Target, a rhodanese-like domain-containing protein from Jeotgalicoccus: MDININEINTVLGKDGKVVIDVRETEELKETGFIPGAVHYPLSTFNLDELTLDKSKEYYLVCKSGGRSKRVQDHMLLHGYNANNIEGGMSEYHGVRSYF
Starting antibody Fv, heavy chain then light chain: VH: QVQLQQPGAELVKPGASVKLSCKASGYIFTFFSIHWVKQRPGRGLEWIGRIDPGKDTTAYNEKFKSKATLTVDKPSSTAYMALSSLTSADSAVYYCARAEPDEEYKFDYWGQGTTLTVSS VL: QAVVTQESALTTSPGETVTLTCRSSTGAVTTSNYANWVQEKPDHLFTGLIGGTSSRVPGVPARFSGSLIGDKAALTITGGQTEDEAIYFCALRYSGVWVFGGGTKLTVL

Backbone model:
């Protein structure tokens, strides 16, 4: 089920739920990122190398939801529980960490 | 390693059709769009169109809508451009290029181009 | 149809800063045109440098930067090097359609 970016606290840090930021590293440096999210940039995203646990729920975020939707579709095709976060970082009003 | 592999040359006769290929590797094919660009000597670059294998959409330069048809084969990660009713004006180098399709539209990796010669 | 205009040729020297520009016939270039810069070296070797006005493609040297200057998009090469001798194309997006400029031949002497 897709959720809005400003509902991220309903999943962030929850047992069995993982938030993945698929933006490129330079974007995280420029804008900050959601504390507790895992970073797997779109350009190098590779399920065979990531060894992700299929029993977990994944919530994908990018700038505005476009790139994360592509990652969602790809993960669903490979048997993962993947959810897209609508609105993305451009609409995010919460706490940010910086490099 | 991202690569866009194109045949180096195609020789065809006027009036025929040709299907140019662009085999992508080193990335997830549905994450990026493929654009096609024409280069003739001394005439710069002309954008022909793009295909988005993730969204199954296309867009074309109006000049090329009746000339070019863009398709993909997702299992082989290959993009195709079919050119119809060929004339000498279609003799050019044709490139495929990968672009980020949603946010910044960066053209990053380019094929080495296919030299198309239309000659009787 | 929009016309995208670039300087036909520019000359610089190693270590100098040079700025290439990209003008639109339709008015001021904005971030909604997603200006791209692409380098062509001999034997049809094309490499993307910048997209979205200022976003560097990963692996492109930091001496390349993109910006808007006045009504134009700009590519600035800070401390140019001899290997930067190439043709540089800009491309502008208009409602999902791309138009390339004529290219700038940069000579580094």
């Amino acid at each position: 089920m897709d959720i809005n970016i400003n509902e991220i606290n309903t999943v962030l840090g929850k047992d069995g739920k993982v938030v993945i930021d698929v933006r490129e590293t330079e974007e995280l440096k420029e804008t900050g990122f959601i504390p507790g999210a895992v970073h797997y940039p779109l350009s190098t995203f590779n399920l065979d190398e990531l060894t992700l646990d299929k029993s977990k729920e994944y919530y994908l975020v990018c700038k505005s939801g476009g790139r994360s939707k592509r990652v969602q579709d790809h993960m669903l095709l490979h048997g993962y529980n993947a959810n897209n976060i609508e609105g993305g970082m451009s609409e995010y009003h919460g706490v940010r960490s910086y490099f | 390693q991202v690569q866009l592999q194109q045949p180096g040359a195609e020789l065809v006769k006027p009036g025929a059709s040709v299907k140019l290929s662009c085999k992508a590797s080193g990335y997830i094919f549905t994450f990026f769009s493929i654009h096609w660009v024409k280069q003739r000597p001394g005439r710069g670059l002309e954008w022909i169109g793009r295909i988005d294998p993730g969204k199954d959409t296309t867009a074309y330069n109006e000049k090329f809508k009746s000339k070019a048809t863009l398709t993909v084969d997702k299992p082989s990660s290959t993009a195709y451009m079919a050119l119809s009713s060929l004339t000498s004006a279609d003799s050019a180098v044709y490139y495929c290029a990968r672009a980020e399709p949603d946010e910044e539209y960066k053209f990053d990796y380019w094929g080495q181009g296919t030299t198309l010669t239309v000659s009787s | 149809q929009a016309v995208v205009t670039q300087e036909s040729a520019l000359t610089t020297s190693p270590g100098e800063t040079v700025t290439l520009t990209c003008r639109s016939s339709t008015g001021a270039v904005t971030t909604s045109n997603y200006a791209n810069w692409v380098q062509e070296k001999p034997d049809h070797l094309f490499t993307g440098l910048i997209g979205g006005t200022s976003s560097r493609v990963p692996g492109v040297p930091a001496r390349f930067s993109g910006s808007l200057i006045g009504d134009k998009a700009a590519l600035t090469i800070t401390g140019g090097q001899t290997e930067d001798e190439a043709i540089y194309f800009c491309a502008l997006r208009y409602s999902g359609v791309w138009v390339f400029g004529g290219g700038t031949k940069l000579t580094v002497l």

Rhodanese-like domains are a widespread protein fold, often associated with sulfur chemistry. Residues are numbered sequentially along each chain shown, not by an antibody scheme. The structures and binding outcomes below were all computed; none has been measured.

The site on the target combined three kinds of surface. L42, F45 and V71 offered greasy contact, with H74 beside them. K63, R67 and R70 were basic, while E24, E26 and E27 were acidic. S43, S64 and G66 completed the patch.

In the starting model, the heavy chain did most of the work. In CDR-H1, F31 reached L42, F45, R70, V71 and H74, I28 touched F45 and H74, and F32 met L42. The backbone of T30 hydrogen-bonded to R70. In CDR-H2, D52 formed a salt bridge with R70, and K55 lay against that same arginine despite their like charges. In CDR-H3, P101 touched R70, D102 contacted G66 and paired with R70, and E103 met K63 and hydrogen-bonded to S64. E104 sat near E27, acid facing acid.

Each mutant below was built on the working design, the best version so far, and compared with it.

## Trial 1: heavy-chain F31Y/K55G

The heavy-chain F31Y/K55G mutant was predicted to be a much weaker binder than the working design. Before the swaps, F31 filled a largely greasy site in CDR-H1, and K55 in CDR-H2 lay against target R70. The mutant gave no reliable modelled complex, so its new contacts could not be read. They cannot explain the loss or divide it between the two swaps. F31 and K55 stayed.

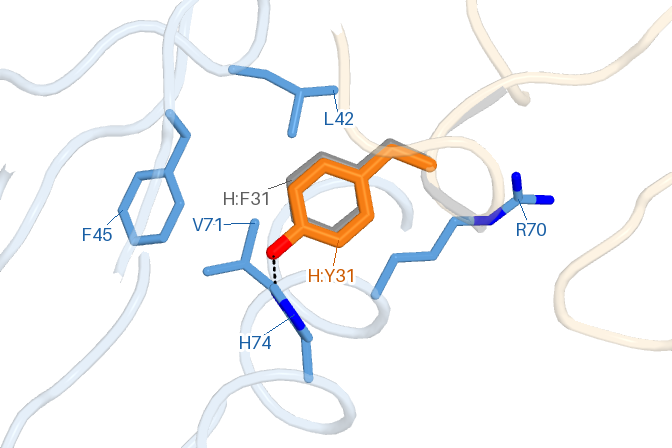
Heavy-chain F31Y beside target residues L42, F45, R70, V71 and H74, with the old side chain gray, the new one orange and the target's residues blue. Throughout, dashed lines are the polar contacts of just the one model drawn; the discussion ignores those that don't recur across predictions.

## Trial 2: heavy-chain F32Y

In the modelled complex, the heavy-chain F32Y mutant was predicted to bind more favorably than the working design. This CDR-H1 residue touched target L42 both before and after the swap. Tyrosine keeps phenylalanine's aromatic ring and adds a polar hydroxyl, which may suit the edge of the site near L42 and S43, although the listed contact did not change. Y32 was carried forward.

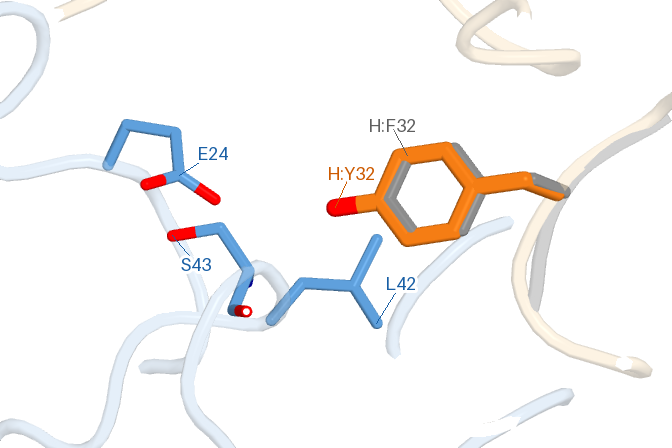
Heavy-chain F32Y beside target residues E24, L42 and S43.

## Trial 3: heavy-chain F31W

Heavy-chain F31W was predicted to leave the binder far less sticky toward the target. W31 kept all five of F31's target contacts and added a side-chain hydrogen bond to the backbone of R70. Elsewhere, heavy-chain E100 reached R67 and E103 gained contacts with S64 and G65, while I28 lost F45. This mostly longer contact list does not explain the drop; the bulk of tryptophan may have carried a cost that contacts do not show. F31 stayed.

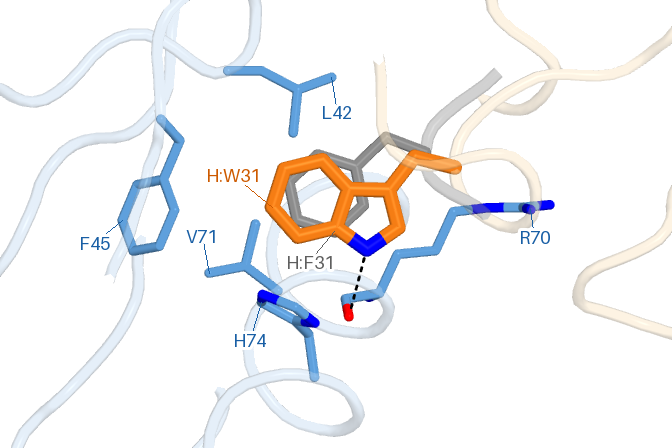
Heavy-chain F31W beside target residues L42, F45, R70, V71 and H74.

## Trial 4: heavy-chain F31W/Y32F

A note on heavy-chain F31W/Y32F: predicted binding went down, by a large margin. W31 made the same contacts as in the previous mutant, including the hydrogen bond to the backbone of R70. F32, now without tyrosine's hydroxyl, had only marginal contact with target L42. Because F31W alone had also been predicted to do much worse, tryptophan probably accounted for much of the loss, but the share due to Y32F remained unclear. F31 and Y32 stayed.

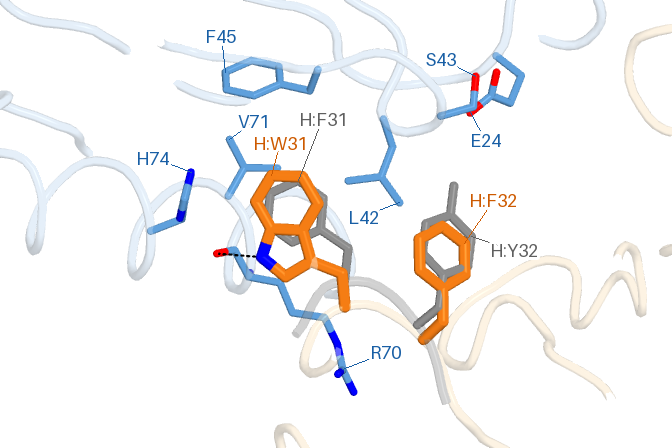
Heavy-chain F31W/Y32F beside target residues E24, L42, S43, F45, R70, V71 and H74.

## Trial 5: heavy-chain D52Q

The heavy-chain D52Q mutant was predicted to be a much weaker binder than the working design. D52, in CDR-H2, had formed a salt bridge with target R70; Q52 held no lasting contact with the target. New salt bridges from heavy-chain E103 to R67 and E104 to K63 did not rescue the prediction. The likeliest reason is charge: glutamine is polar but neutral, so it cannot replace aspartate's ionic pairing with arginine. D52 stayed.

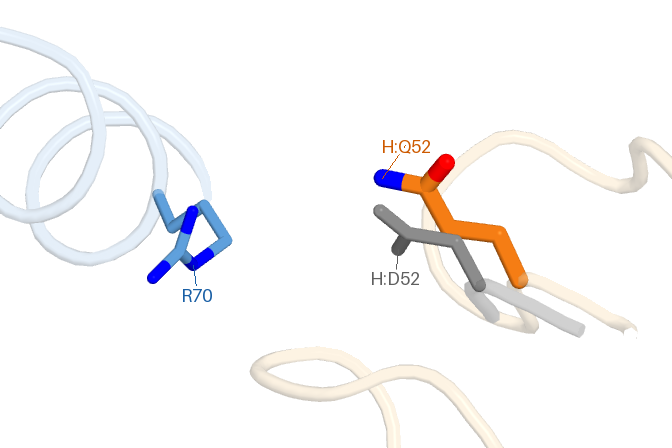
Heavy-chain D52Q beside target residue R70.

## Trial 6: heavy-chain I28T/F31L

In the modelled complex, the heavy-chain I28T/F31L mutant was predicted to bind less favorably than the working design. T28 kept its contact with target H74 and formed hydrogen bonds to the backbone of F45, while L31 still touched all five of F31's partners. Heavy-chain E103 lost its contact with K63. Leucine is greasy but not aromatic, which may have made it a poorer fit among F45, R70 and H74, though the paired swaps prevent a firm assignment. Neither was kept.

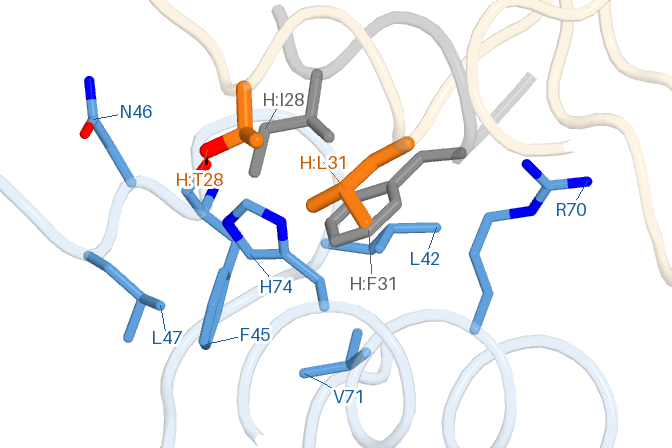
Heavy-chain I28T/F31L beside target residues L42, F45, N46, L47, R70, V71 and H74.

## Trial 7: heavy-chain I28T/E103D

Heavy-chain I28T/E103D was predicted to make the binder stickier toward the target. T28 retained H74 but not F45. In CDR-H3, E103 had hydrogen-bonded to S64's side chain and backbone; D103 kept the side-chain bond and added a salt bridge with R67. Heavy-chain E100 also paired with R67. The extra acid-to-arginine pairing plausibly helped, but the swaps were not tested separately. Both T28 and D103 were carried forward.

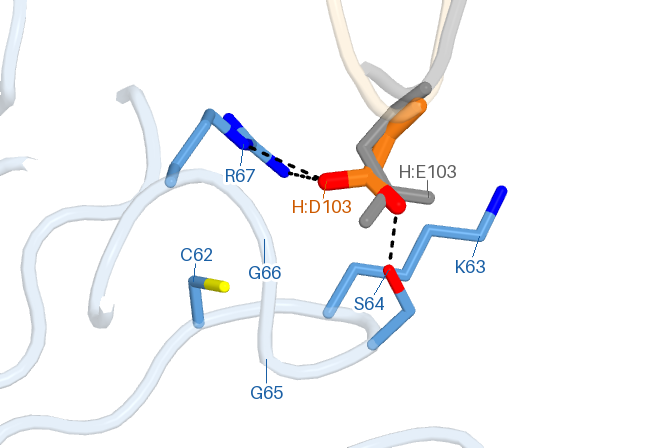
Heavy-chain E103D beside target residues C62, K63, S64, G65, G66 and R67.

## Trial 8: heavy-chain D103G/light-chain P58I

A note on heavy-chain D103G with light-chain P58I: predicted binding went down sharply. D103 had contacted K63, hydrogen-bonded to S64 and paired with R67, whereas G103 held no steady target contact. Heavy-chain E100 lost R67 too. In light-chain CDR-L2, P58's contact with E24 gave way to slight contact by I58 with E24 and S43. Glycine has no side chain to carry a charge, a likely contributor to the loss, though P58I may have added to it. D103 and P58 stayed.

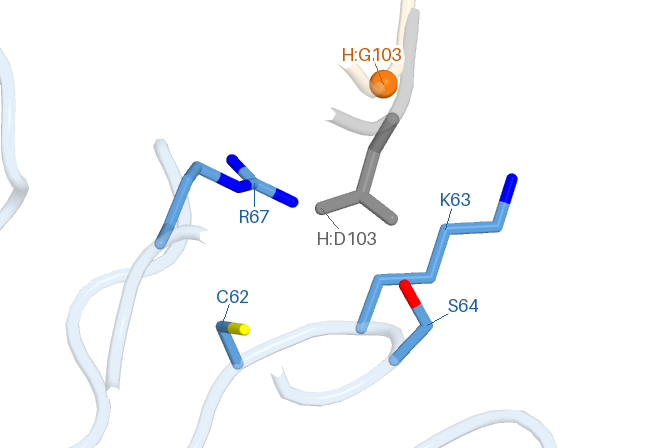
Heavy-chain D103G beside target residues C62, K63, S64 and R67.

## Trial 9: heavy-chain D52I/D102N

The heavy-chain D52I/D102N mutant was predicted to be a much weaker binder than the working design. D52 and D102 had both formed salt bridges with target R70, and D102 also hydrogen-bonded to the backbone of R67. No dependable complex was modelled for the mutant. Both swaps removed negative charge facing a basic patch, which offers a plausible reason for the loss but does not separate their effects. Both aspartates stayed.

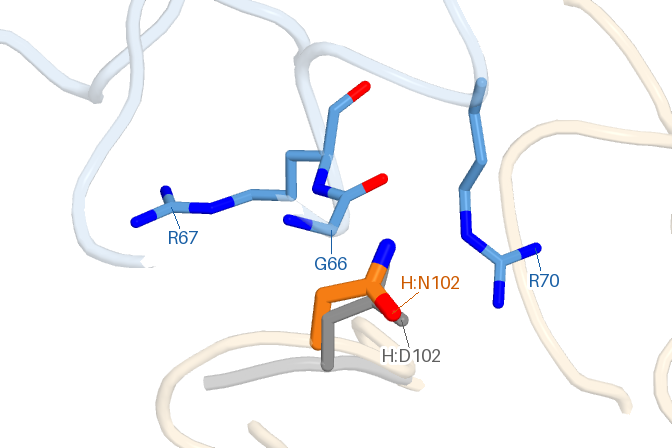
Heavy-chain D102N, laid onto the earlier design's pose, beside target residues G66, R67 and R70.

## Trial 10: heavy-chain Y32N/E104G

In the modelled complex, the heavy-chain Y32N/E104G mutant was predicted to bind far less favorably than the working design. Y32 had touched L42 and hydrogen-bonded to the backbone of S43; N32 made only slight contact with R70. G104 removed the acid near target E27 but made no lasting contact of its own, and heavy-chain E100 lost R67. Losing tyrosine's aromatic surface may have hurt, yet the E104G contribution could not be isolated. Y32 and E104 stayed.

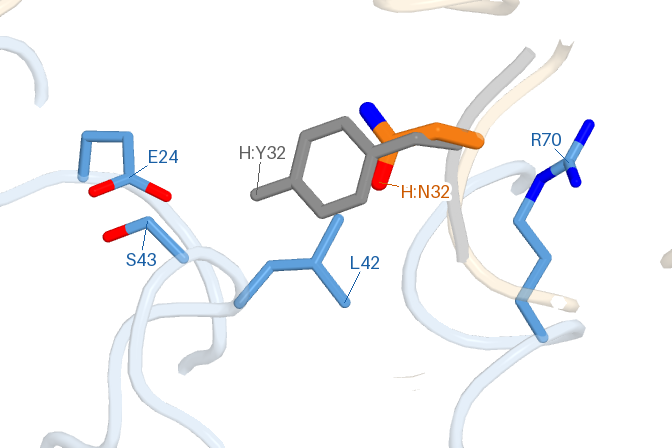
Heavy-chain Y32N beside target residues E24, L42, S43 and R70.

## Trial 11: heavy-chain E104Y/K106Y

Heavy-chain E104Y/K106Y was predicted to make the binder stickier toward the target. Both positions are in CDR-H3. E104 had sat close to like-charged E27; Y104 instead hydrogen-bonded to E27 and lay against both E27 and K63. K106 had no steady target contact, and Y106 gained only a slight one with E24. Replacing an acid-acid clash with a neutral aromatic residue plausibly helped, though K106Y was not tested alone. Y104 and Y106 were carried forward.

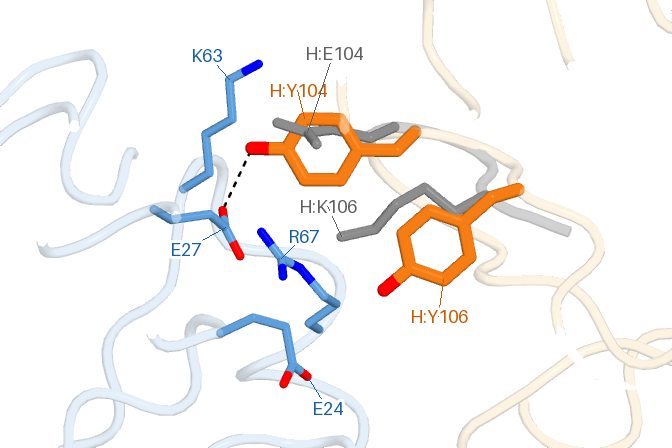
Heavy-chain E104Y/K106Y beside target residues E24, E27, K63 and R67.

## Trial 12: heavy-chain Y32D/Y106F

A note on heavy-chain Y32D/Y106F: predicted binding went down by a large margin. The modelled binder settled in a different pose. There, D32 formed a salt bridge with R70, and F106 reached L42, R67 and R70, whereas Y32 had touched L42 and Y106 had only grazed E24. These gains do not explain the poorer prediction, and the altered pose rules out a simple residue-by-residue comparison. Y32 and Y106 stayed.

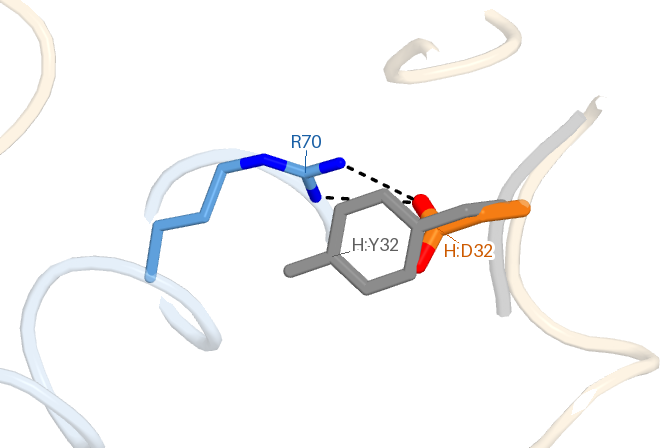
Heavy-chain Y32D beside target residue R70, with the old binder laid onto the new pose.

## Trial 13: heavy-chain D102E/D103G

The heavy-chain D102E/D103G mutant was predicted to be a much weaker binder than the working design. E102 kept the salt bridge with R70 and contacts with G66 and R67, but lost the hydrogen bond to the backbone of R67. G103 again had no steady contact, giving up K63, S64 and R67. Removing the acidic side chain at 103 is a plausible cause, but the effect of the longer E102 remained entangled with it. Both aspartates stayed.

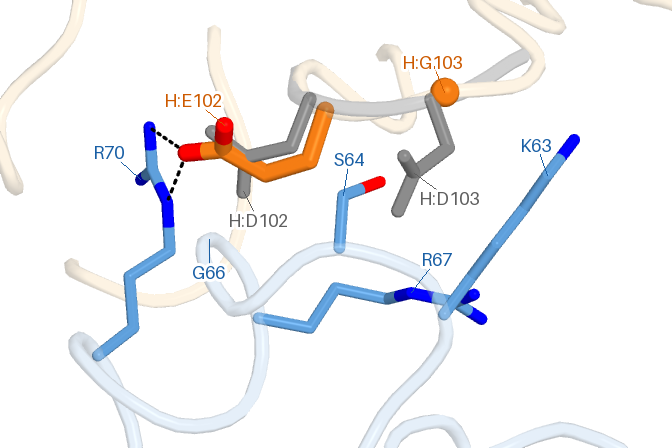
Heavy-chain D102E/D103G beside target residues K63, S64, G66, R67 and R70.

## Trial 14: heavy-chain G54S/Y104I

In the modelled complex, the heavy-chain G54S/Y104I mutant was predicted to bind less favorably than the working design. In CDR-H2, S54 made the same slight contact with R70 as G54, while neighboring K55 lost its contact there. In CDR-H3, I104 still touched E27 but lost the hydrogen bond and K63. Isoleucine cannot hydrogen-bond through its side chain, which may explain part of the decline. G54 and Y104 stayed.

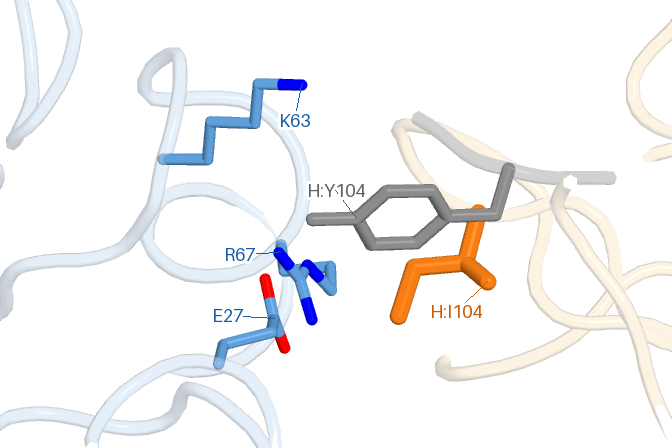
Heavy-chain Y104I beside target residues E27, K63 and R67.

## Trial 15: heavy-chain D103E/Y104K

Heavy-chain D103E/Y104K was predicted to leave the binder far less sticky toward the target. E103 kept K63, R67 and the S64 hydrogen bond, but lost the salt bridge with R67. K104 gave up tyrosine's contacts with E27 and sat near like-charged K63. Heavy-chain E100 also lost R67. Placing a positive charge beside K63 was probably unfavorable, although the two swaps cannot be judged apart. D103 and Y104 stayed.

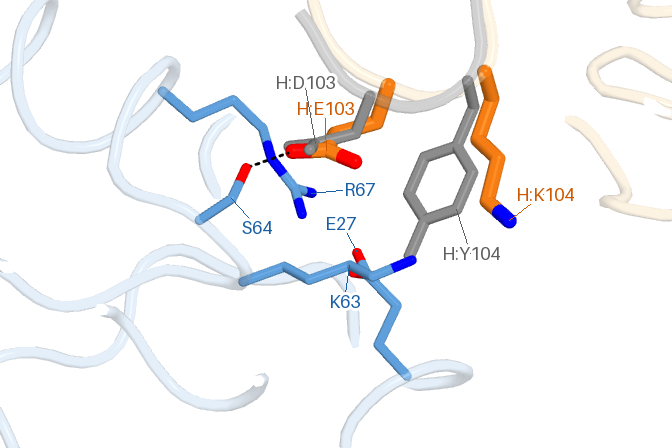
Heavy-chain D103E/Y104K beside target residues E27, K63, S64 and R67.

## Trial 16: heavy-chain F31A/light-chain R56H

A note on heavy-chain F31A with light-chain R56H: predicted binding went down sharply. F31 had spanned L42, F45, R70, V71 and H74, while light-chain R56 had only slight contact with E26. No trustworthy complex was modelled for the mutant. Alanine's small side chain offers far less greasy surface than phenylalanine, a plausible reason for the loss, but R56H was not separated from it. F31 and R56 stayed.

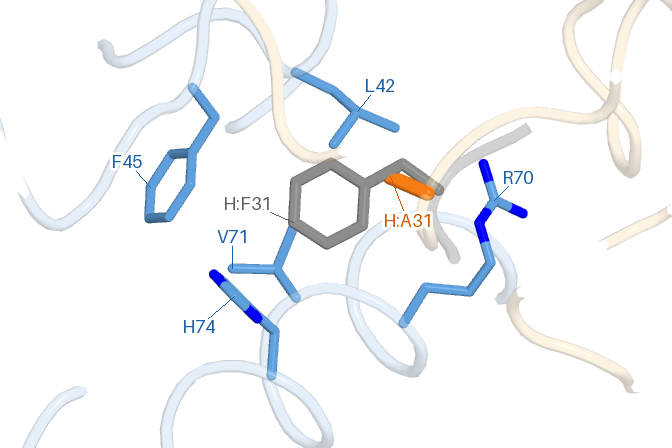
Heavy-chain F31A beside target residues L42, F45, R70, V71 and H74.

## The final design and what the site favors

The best design overall was the version carrying heavy-chain I28T, F32Y, E103D, E104Y and K106Y. It was predicted to bind far better than the starting antibody.

Final antibody Fv, heavy chain then light chain: VH: QVQLQQPGAELVKPGASVKLSCKASGYTFTFYSIHWVKQRPGRGLEWIGRIDPGKDTTAYNEKFKSKATLTVDKPSSTAYMALSSLTSADSAVYYCARAEPDDYYYFDYWGQGTTLTVSS VL: QAVVTQESALTTSPGETVTLTCRSSTGAVTTSNYANWVQEKPDHLFTGLIGGTSSRVPGVPARFSGSLIGDKAALTITGGQTEDEAIYFCALRYSGVWVFGGGTKLTVL

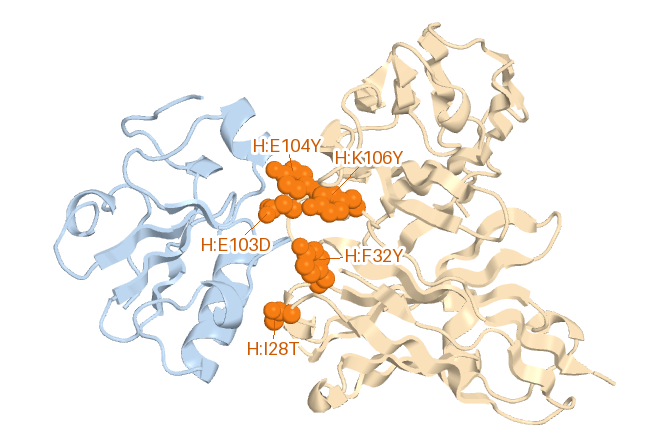
The whole final complex, with the target pale blue, the binder pale orange and the side chains that differ from the start shown as orange spheres.

The predictions favor a binder that sets an aromatic anchor beside acidic side chains. At heavy-chain 31, they favor phenylalanine for the surface formed by L42, F45, R70, V71 and H74. Tryptophan did much worse alone; tyrosine, leucine and alanine also lost, but only in paired mutants. At 32, tyrosine beat phenylalanine in a direct comparison, while asparagine and aspartate appeared only in losing pairs.

The basic patch calls for negative charge. The clearest case is D52 facing R70, since D52Q alone was much worse. D102 and D103 are also best kept as aspartate, with R70 and R67 as their respective salt-bridge partners, but every test there included another swap. Glycine at 103 fell in both of its pairings, and glutamate looked less suitable than aspartate, with the same caution.

Near E27 and K63, the predictions favor tyrosine at 104, a neutral aromatic residue that can also hydrogen-bond. Glutamate sat near a like charge on E27, and lysine near one on K63; isoleucine lost the hydrogen bond. Threonine at 28 and tyrosine at 106 belong to the best design, but their separate value is unresolved. The main things to avoid are neutralizing D52, enlarging F31 to tryptophan, and placing like charges together around 104.